Designing a minibinder against GlcG

The target is GlcG, a protein from Pseudomonadota bacteria, and the binder is a helical miniprotein of 94 residues. All the structures and binding effects described here come from prediction, and none has been measured.

Target sequence: MTALDFELAARLAAATLRQARTLGIRPLAAVVLDTAGHPLAVLRDEQASFLRPRIASGKARGCLGMGMGGRELARRAQAMPAFFDAINSLTDGEVIPVAGGILLRDTEGSLLGAIGVSGDTSDNDERCALLAIAEVGLRGDTGDPQS

Starting binder sequence: SLSPAEKEKKFLRIKRKVIEIMEASFLENVAKAKATGEPKKYLETMIDQFPMLDNITLFRLRYAAIPKKKIKEMKRLIEEGTKYYVKKYKEEVG

Predicted starting complex, target first:
């Protein structure tokens, strides 16, 4: 597994939403970005609110821009709120430091992009993405427990 | 899509915000160090926050197609700010 192309990104996004339905989790949106932060796939369960794709994008962009997964961003934001408030101002709200943003890596650890998920609790958003990532043979980097 | 003049204005706005963020990081970590009695922990936290600031700033400048020369200027600003705030932190909390 070597490249995150539009076909793999679409499979990731669709699998994430399918996991939510299988597990009885609320309707999700999933956004897959390349390493430059450009969307490769954007998918919204038709029952998910119109704001979910923007939130999902912010989670993924935050991971790419800050260089770590959303679980670790959440931990740091809770510990250092003034710094992350200032980062929010710098980025016009495009860093959403909560679980549900995951760096996508190949089996060798090389960065491929990021996925962001929104629709249920941050834990459930993350859970659905991790299951989808494993399904397609990639590694998900949430920043936990590697911090 | 931004003109050269618009890119310059955006660069200067981001530069001002970067300066403010470095100060906010310093003040917050000093306050935490004093409140907890853990100055080594919060020095390390502050030093770790500056690379995060560099990463997100670089990401935004590249997304806006800011010239590489200006990006290098920003990276130097953060490097110099890091040295300054590490020294100032040690003066404030030992």
């Amino acid at each position: 597994m070597t490249a995150l192309d539009f076909e793999l990104a679409a499979r990731l996004a669709a699998a994430t939403l399918r996991q939510a339905r299988t597990l009885g989790i609320r309707p999700l949106a999933a956004v897959v970005l390349d390493t430059a932060g450009h969307p490769l796939a954007v998918l919204r369960d038709e029952q998910a609110s119109f704001l979910r794709p923007r939130i999902a994008s912010g989670k993924a962009r935050g991971c790419l821009g800050m260089g770590m997964g959303g679980r670790e961003l959440a931990r740091r934001a809770q510990a250092m709120p003034a710094f992350f408030d200032a980062i929010n101002s710098l980025t016009d709200g495009e860093v959403i430091p909560v679980a549900g943003g995951i760096l996508l890596r190949d089996t060798e650890g090389s960065l491929l992009g990021a996925i962001g998920v929104s629709g249920d609790t941050s834990d459930n958003d993350e859970r659905c993405a991790l299951l989808a990532i494993a399904e397609v043979g990639l590694r998900g980097d949430t920043g936990d427990p590697q911090s | 899509s931004l003109s050269p003049a618009e890119k310059e204005k955006k660069f200067l706005r981001i530069k001002r915000k970067v300066i403010e963020i470095m100060e906010a990081s310093f003040l917050e970590n000093v306050a935490k160090a004093k409140a907890t009695g853990e100055p080594k922990k919060y020095l390390e936290t502050m030093i770790d926050q500056f690379p995060m600031l560099d990463n997100i700033t670089l990401f935004r400048l590249r997304y806006a197609a800011i010239p590489k020369k200006k990006i290098k200027e920003m990276k130097r600003l953060i490097e110099e700010g890091t040295k300054y705030y590490v020294k100032k932190y040690k003066e404030e909390v030992g």

The site is largely helical, with loops along its edges. Its nonpolar surface includes the target's L64, G65, M66, M80, F83, I87, L90 and V95, and around these lie the polar H38, R76, S89, T91 and D92. In the starting model the binder rests its first two helices here, with I21 from helix 1 and M52, I56, F59 and Y63 from helix 2 among the residues facing the target. Every mutation below is in the binder, and each step starts from the best design so far.

1. The first step is K40E/E79D, in helices 2 and 3, where neither original residue has a steady contact with the target. Predicted binding is greatly improved, and both mutations are carried forward. The new side chains stay clear of the target too, but the interface shifts a little: the binder's Q49 and M52 now touch the target's M80, while its E28 loses M80 and a hydrogen bond to the A82 backbone, and its I21 loses I87. The contacts do not explain a gain this large. An indirect effect of charge or helix packing is possible, and neither mutation can be credited alone.

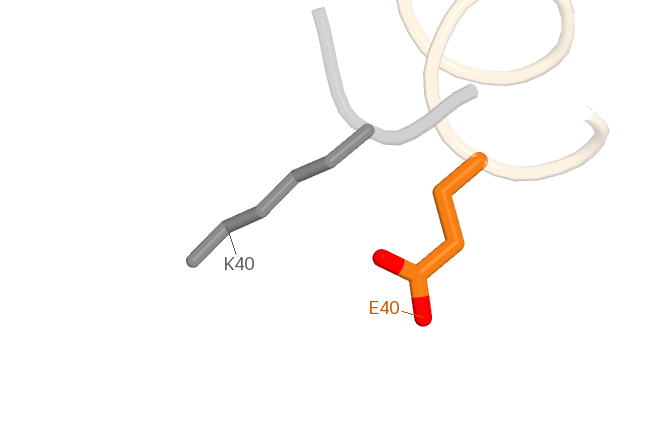
The K40E site, with no target residue near enough to draw; in the close-ups the old side chain is gray, the new one orange and target residues blue. These views use one predicted model apiece and draw its polar contacts as dashes; the description keeps to bonds found in a majority of the models.

2. Next comes I21Y/Y63R. I21 lies against the target's F83, A86 and L90, while Y63, on helix 2, touches the target's H38 and R61 and hydrogen-bonds to the latter. The pair is predicted to weaken binding severely and is dropped. No reliable pose emerges, so there are no new contacts to inspect. Tyrosine may be too bulky at 21, or arginine at 63 may be repelled by the target's R61.

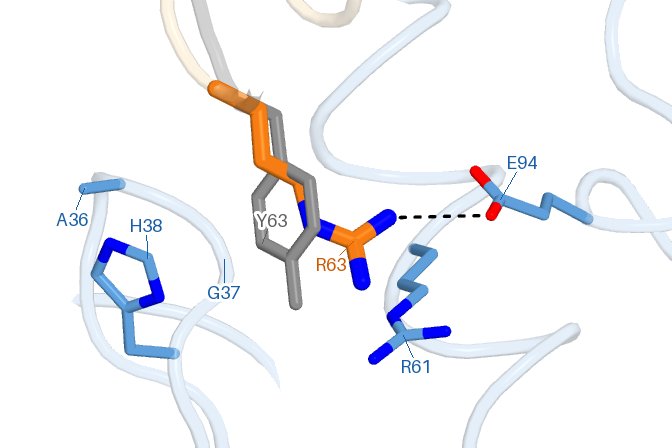
Y63R beside the target's A36, G37, H38, R61 and E94.

3. R60Q replaces an arginine that rests on the target's T91, hydrogen-bonds to its backbone and forms a salt bridge with D92. Predicted binding is improved, and Q60 joins the best design so far. The glutamine still touches T91 and now hydrogen-bonds to the backbone of the target's L90. The salt bridge is evidently dispensable, perhaps because an exposed ion pair gains little over contact with water, but the contacts give no clear reason for the improvement.

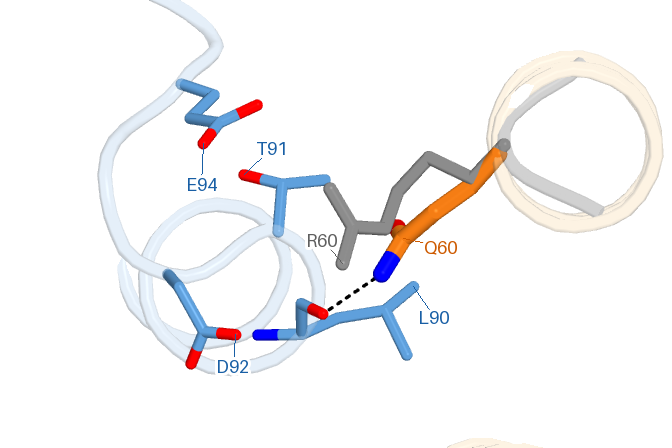
R60Q with the target's L90, T91, D92 and E94.

4. K17Q/Q49N/Q60R/Y63S alters both interface helices. K17 hydrogen-bonds to the target's S89 and leans on L90, Q49 covers M80 and F83, Q60 meets L90 and T91, and Y63 lies on H38 and R61. Predicted binding is sharply reduced, and the set is discarded. The binder can no longer be placed with confidence. The side chains at 17, 49 and 63 all get shorter, which could strip contact from several parts of the site at once, though the blame cannot be divided.

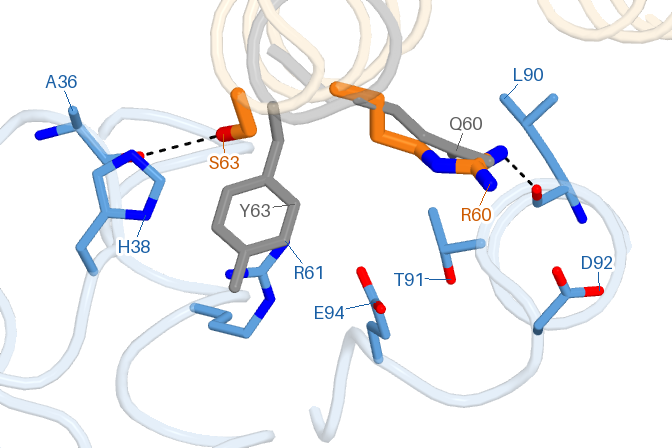
Q60R and Y63S near the target's H38, R61, T91, D92 and E94.

5. In E23R/P51I/D54R/T57V, the first three original residues have no steady target contact, and T57 only grazes the target's L90. Together the mutations are predicted to strengthen binding, and all four are kept. V57 now packs against L90, while the other three remain off the interface. The binder gives up I14's contact with L90, Q60's hydrogen bond and a salt bridge from R13 to the target's D92. Valine trades threonine's hydroxyl for a methyl, which should suit a leucine neighbour, and removing a proline may steady helix 2. Both are plausible, but neither is tested separately.

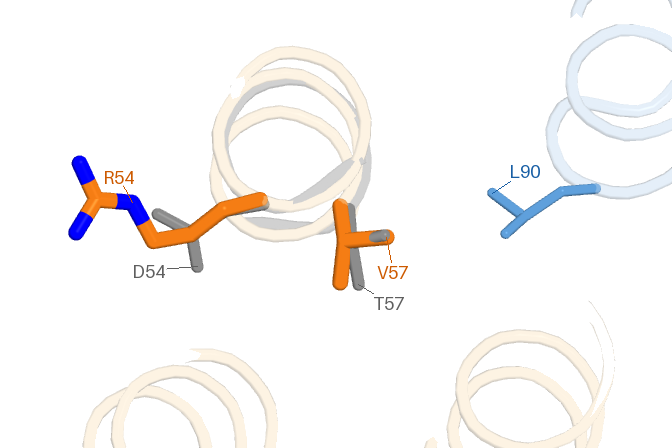
T57V and D54R, with the target's L90.

6. F59A/Y63Q changes two aromatic residues a helical turn apart. F59 sits on the target's A36, L64 and G65, and Y63 on G37, H38 and R61. Predicted binding is reduced, so the pair is not kept. A59 has no steady contact, and Q63 merely brushes the target's R61 and E94; the return of the binder's R13 salt bridge to D92 does not make up the difference. Alanine and glycine leave the target's backbone exposed, and flat rings are probably a good way to cover such a surface.

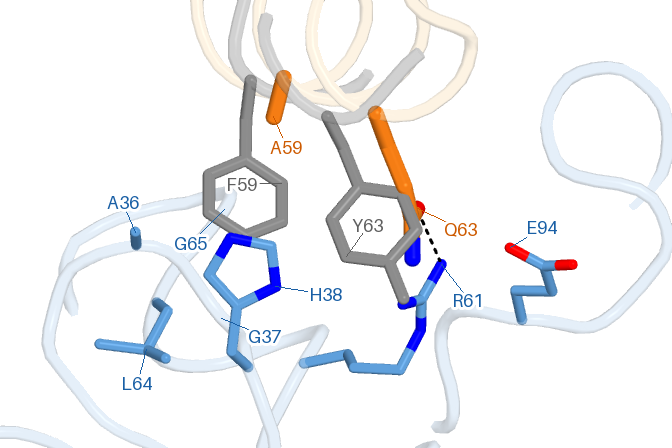
F59A and Y63Q facing the target's A36, G37, H38, R61, L64 and G65.

7. I21N/F59I involves the isoleucine on the target's F83, A86 and L90 and the phenylalanine on A36, L64 and G65. The result is a large reduction in predicted binding, and both mutations are dropped. N21 touches only F83, and I59 misses A36. The binder's M52 also loses R76 and F84, and its I56, although gaining I87, loses a backbone hydrogen bond to the target's G65. A polar amide on a nonpolar patch and a shorter, branched residue at 59 may each contribute to this altered seating of helix 2.

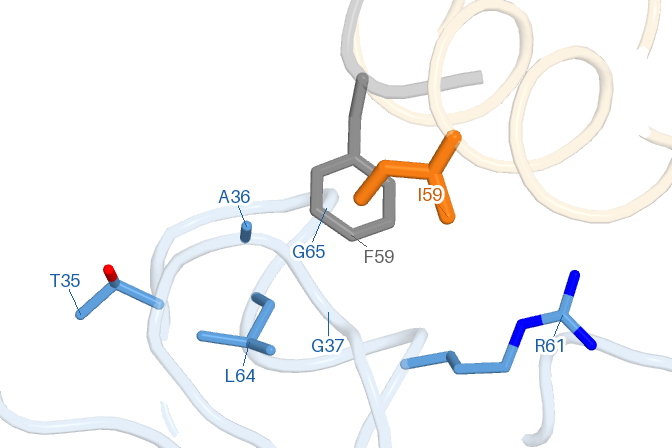
F59I with the target's T35, A36, G37, R61, L64 and G65.

8. L53V/F59L keeps both positions hydrophobic. L53 touches the target's F83, and F59 again starts on A36, L64 and G65. This step is predicted to weaken binding and is set aside. Both new residues keep the same partners, while the binder's Y63 loses R61 and its Q60 regains the hydrogen bond to L90. These contacts say little about the loss. Smaller side chains may fill the same spaces less completely, and valine is a poorer helix former than leucine.

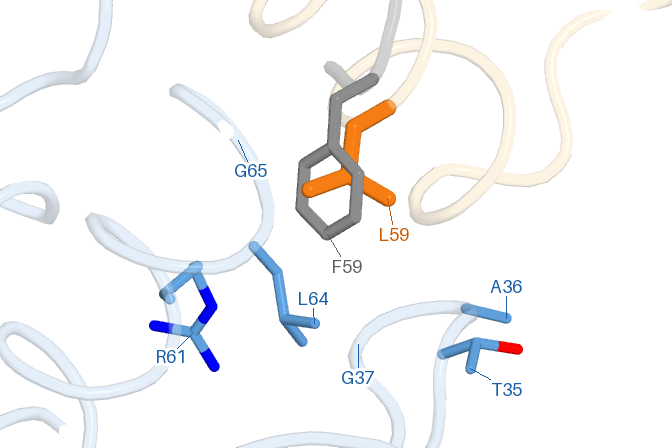
F59L with the target's T35, A36, G37, R61, L64 and G65.

9. I56M tests the middle of the interface, where I56 packs against the target's G65, M66, T91 and V95 and shares a backbone-to-backbone hydrogen bond with G65. Predicted binding is essentially unchanged, and isoleucine stays. Methionine reproduces all of those contacts, which suggests that a flexible hydrophobic chain of similar volume serves as well as a branched one.

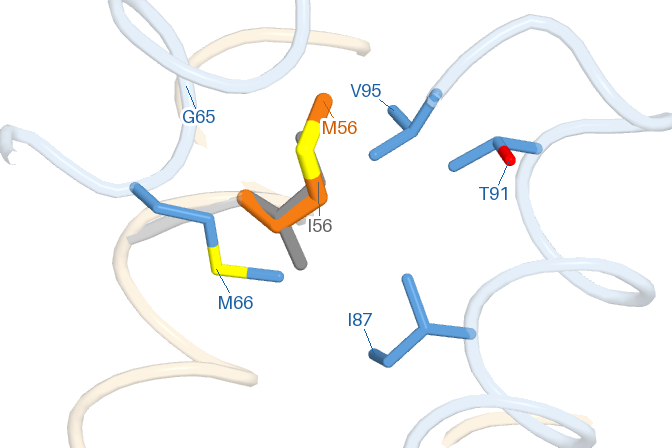
I56M among the target's G65, M66, I87, T91 and V95.

10. Q60V replaces a glutamine whose only remaining partner is the target's T91. There is no appreciable change in predicted binding, and Q60 is retained. Valine hardly reaches T91. Elsewhere the target's R61 exchanges contact with the binder's Y63 for F59, and the R13 salt bridge to D92 reappears. Packing at position 60 seems to contribute little.

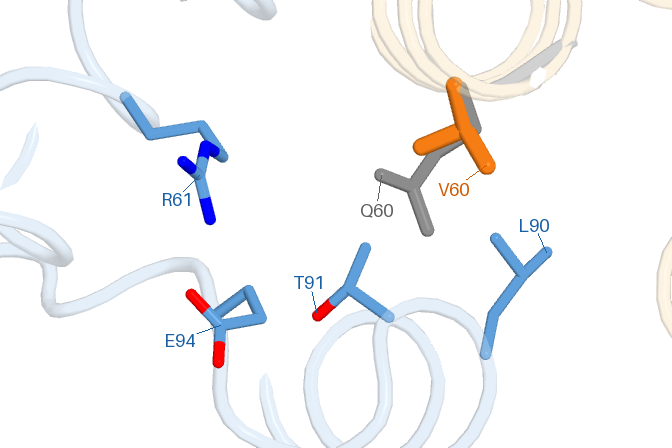
Q60V near the target's R61, L90, T91 and E94.

11. I21P/L53V/F59W/Y63F spans the site. I21 starts on the target's F83, A86 and L90, L53 on F83, F59 on A36, L64 and G65, and Y63 on G37, H38 and R61. Predicted binding is strongly reduced, and nothing is carried forward. V53 and F63 keep their partners, P21 exchanges L90 for I87, and W59 exchanges A36 for G37 and R61. The binder gains some contacts through R13 and A24, but its Q49 and M52 both lose the target's M80, and M52 loses F84. Proline inside helix 1 is an obvious suspect, since it cannot donate a backbone hydrogen bond, although the larger tryptophan might also displace helix 2.

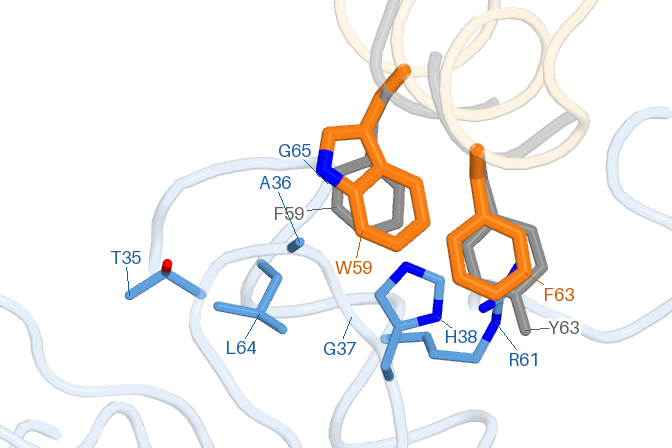
F59W and Y63F against the target's A36, G37, H38, R61, L64 and G65.

12. Q60R, now on its own, puts the original arginine in place of the glutamine touching the target's T91. Predicted binding is about the same, so the best design so far keeps Q60. Arginine touches T91, hydrogen-bonds to its backbone and forms salt bridges with the target's D92 and E94, all without apparent benefit. The advantage of glutamine in step 3 may therefore depend on the surrounding sequence, and Q60R alone is unlikely to account for step 4.

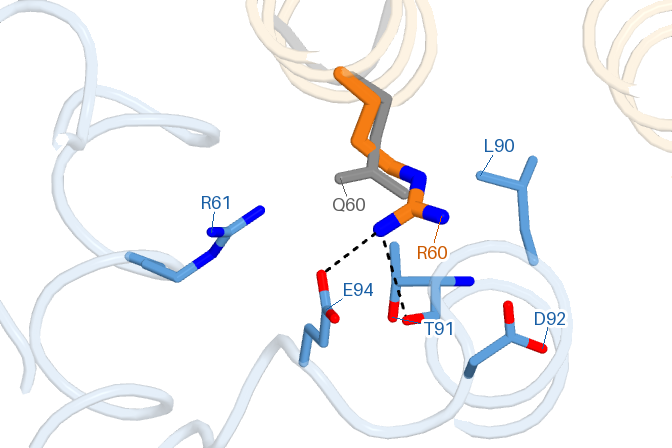
Q60R with the target's R61, L90, T91, D92 and E94.

13. Q49K/I56L changes the glutamine lying on the target's M80 and F83 and the isoleucine among G65, M66, T91 and V95. The pair leaves predicted binding effectively unchanged and is not adopted. K49 keeps both partners, presumably through the nonpolar stem of its side chain. L56 keeps its contacts and backbone hydrogen bond and also reaches the target's I87, while the binder's Q60 slips off T91. Barring effects that cancel, both substitutions appear tolerated.

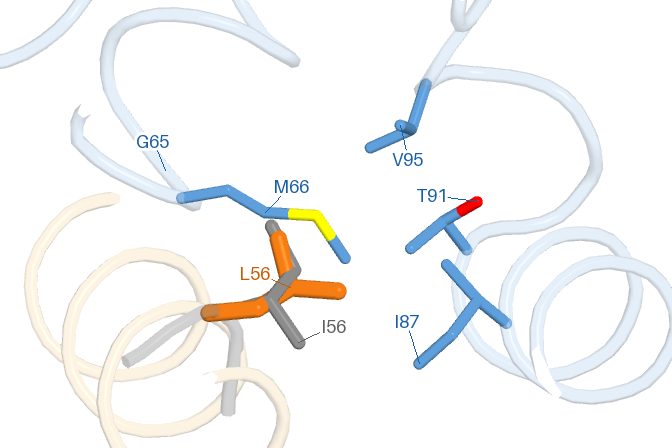
I56L among the target's G65, M66, I87, T91 and V95.

14. E28P/M52K/F59W/Q60D combines light and extensive contacts. E28 just brushes the target's A82, Q60 touches T91 and F59 covers A36, L64 and G65, while M52 is surrounded by M66, M68, R76, M80, F83 and F84. The combination is predicted to weaken binding drastically and is discarded. The model offers no dependable pose. Lysine at 52 would put a positive charge in a mostly hydrophobic pocket beside the target's R76, a likely penalty, but the proline in helix 1 and the other mutations could share responsibility.

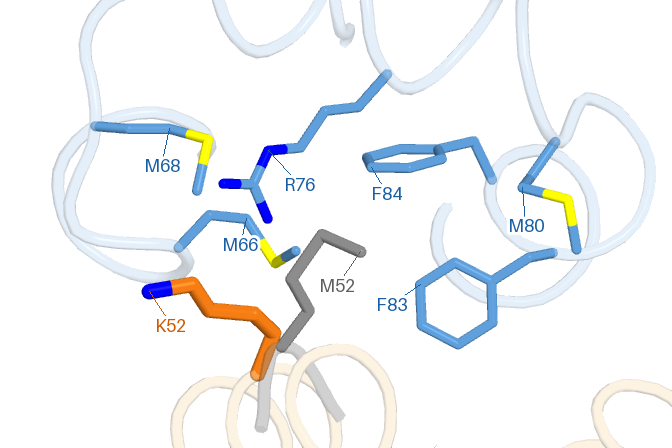
M52K with the target's M66, M68, R76, M80, F83 and F84.

15. I56Y brings an aromatic ring to the position enclosed by the target's G65, M66, T91 and V95. Predicted binding is reduced, and isoleucine remains. Tyrosine keeps the old contacts, reaches I87 and hydrogen-bonds to T91, and the binder's L53 gains I87 as well. However, the binder's K17 loses its hydrogen bond to the target's S89, and V57 leaves L90. Since methionine and leucine are accommodated, the ring is probably too large, making its own contacts at the expense of its neighbours'.

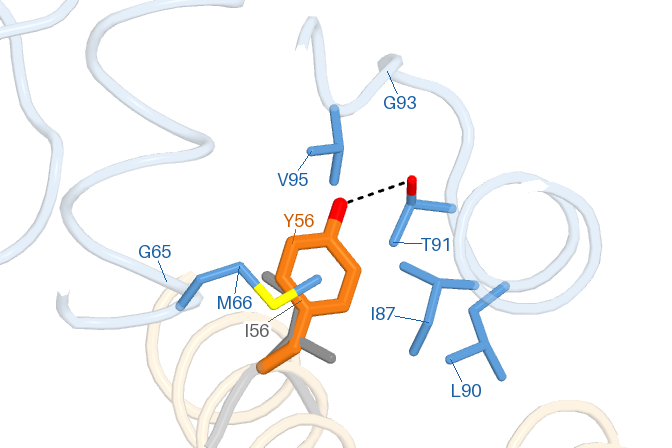
Close-up of I56Y with the target's G65, M66, I87, L90, T91, G93 and V95.

16. Q60E gives a negative charge to the side chain resting on the target's T91. Predicted binding shows no real change, and the mutation is not taken up. Glutamate keeps T91 and forms a salt bridge with the target's R61, but also sits near the like-charged E94. These effects may offset each other, or both may be weak, which would fit the similar results for valine and arginine.

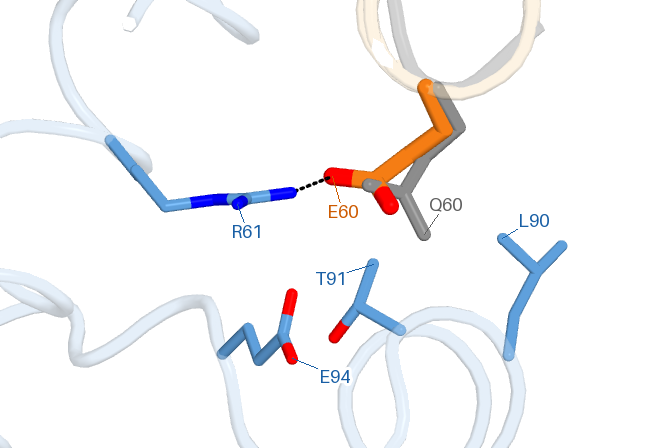
Q60E near the target's R61, L90, T91 and E94.

17. I21V trims a methyl group from the residue on the target's F83, A86 and L90. Predicted binding is virtually unchanged, and I21 stays. Valine touches only F83, and the binder's R13 again pairs with the target's D92. Asparagine also kept only F83 in step 7, so the large loss there more likely reflects its polarity, the accompanying F59I, or both, than the missing A86 and L90 contacts.

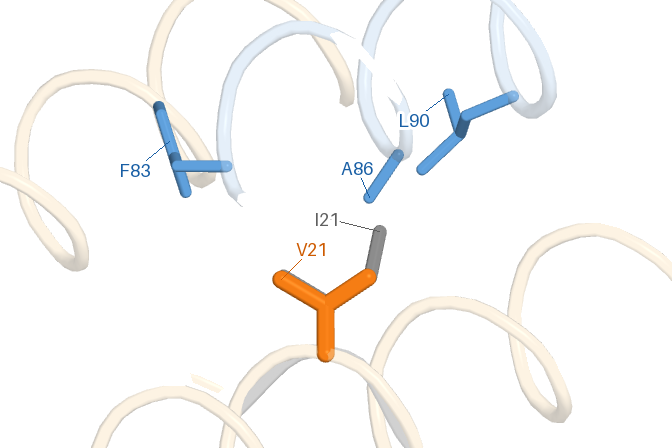
I21V facing the target's F83, A86 and L90.

18. In K17R/I21M/E28Q/I56N, K17 starts on the target's S89 and L90, I21 on F83, A86 and L90, E28 at the fringe of A82, and I56 among G65, M66, T91 and V95. Predicted binding is greatly reduced, and the set is dropped. R17 preserves the lysine's contacts, M21 adds I87, and Q28 has no steady partner. N56 keeps the backbone hydrogen bond to G65 but packs only against M66, and the target's L90 loses the binder's V57 while gaining I14. A small polar residue in this central hydrophobic position is the likeliest cause, though it is not isolated.

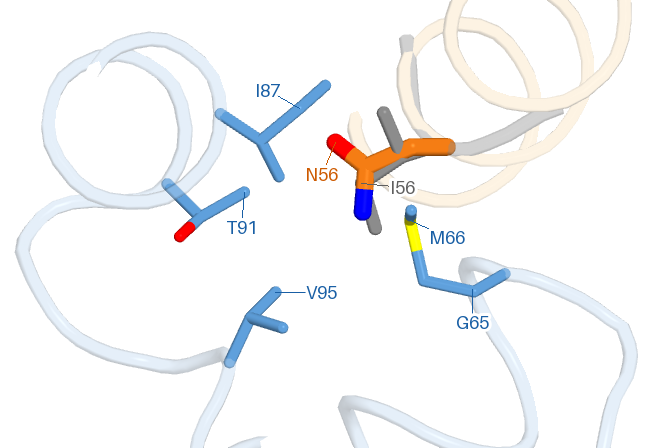
I56N with the target's G65, M66, I87, T91 and V95.

The best design overall is the one from step 5, which differs from the start by E23R/K40E/P51I/D54R/T57V/R60Q/E79D. Its predicted binding is greatly improved over the starting design, and its interface is modelled with confidence.

Final binder sequence: SLSPAEKEKKFLRIKRKVIEIMRASFLENVAKAKATGEPEKYLETMIDQFIMLRNIVLFQLRYAAIPKKKIKEMKRLIDEGTKYYVKKYKEEVG

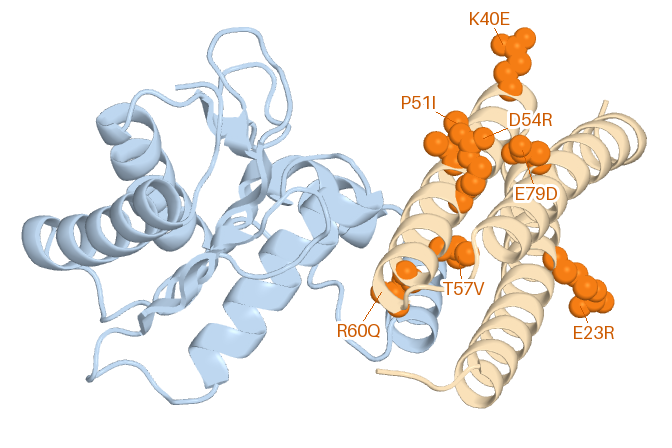
The whole final complex, with the target in pale blue, the binder in pale orange and side chains that differ from the start as orange spheres.

Against this target, the predictions favor a hydrophobic face along binder helix 2. M52 fills the pocket around the target's M66, M68, M80, F83 and F84, with L53 on F83 and V57 on L90. Position 56, over the target's G65, M66, T91 and V95, needs a medium-sized aliphatic residue: isoleucine or methionine, and apparently leucine. F59 and Y63 cover the patch from the target's A36 to H38 and R61 to G65, and are best left in place, although neither is ever mutated alone. On helix 1, isoleucine or valine suits position 21 against the target's F83.

Around this core, the binder's K17 hydrogen-bonds to the target's S89, D48 pairs with R76, and the long side chain at 49 covers M80 and F83. Position 60 is permissive, accepting glutamine, valine, arginine or glutamate in the final background, and extra salt bridges there bring no predicted gain. Residues away from the interface deserve attention, since the largest predicted improvement comes from two of them. The predictions argue directly against tyrosine at 56 and, through combined mutations only, against polar or charged residues at 21, 52 and 56, smaller side chains at 59 and 63, and prolines within helix 1.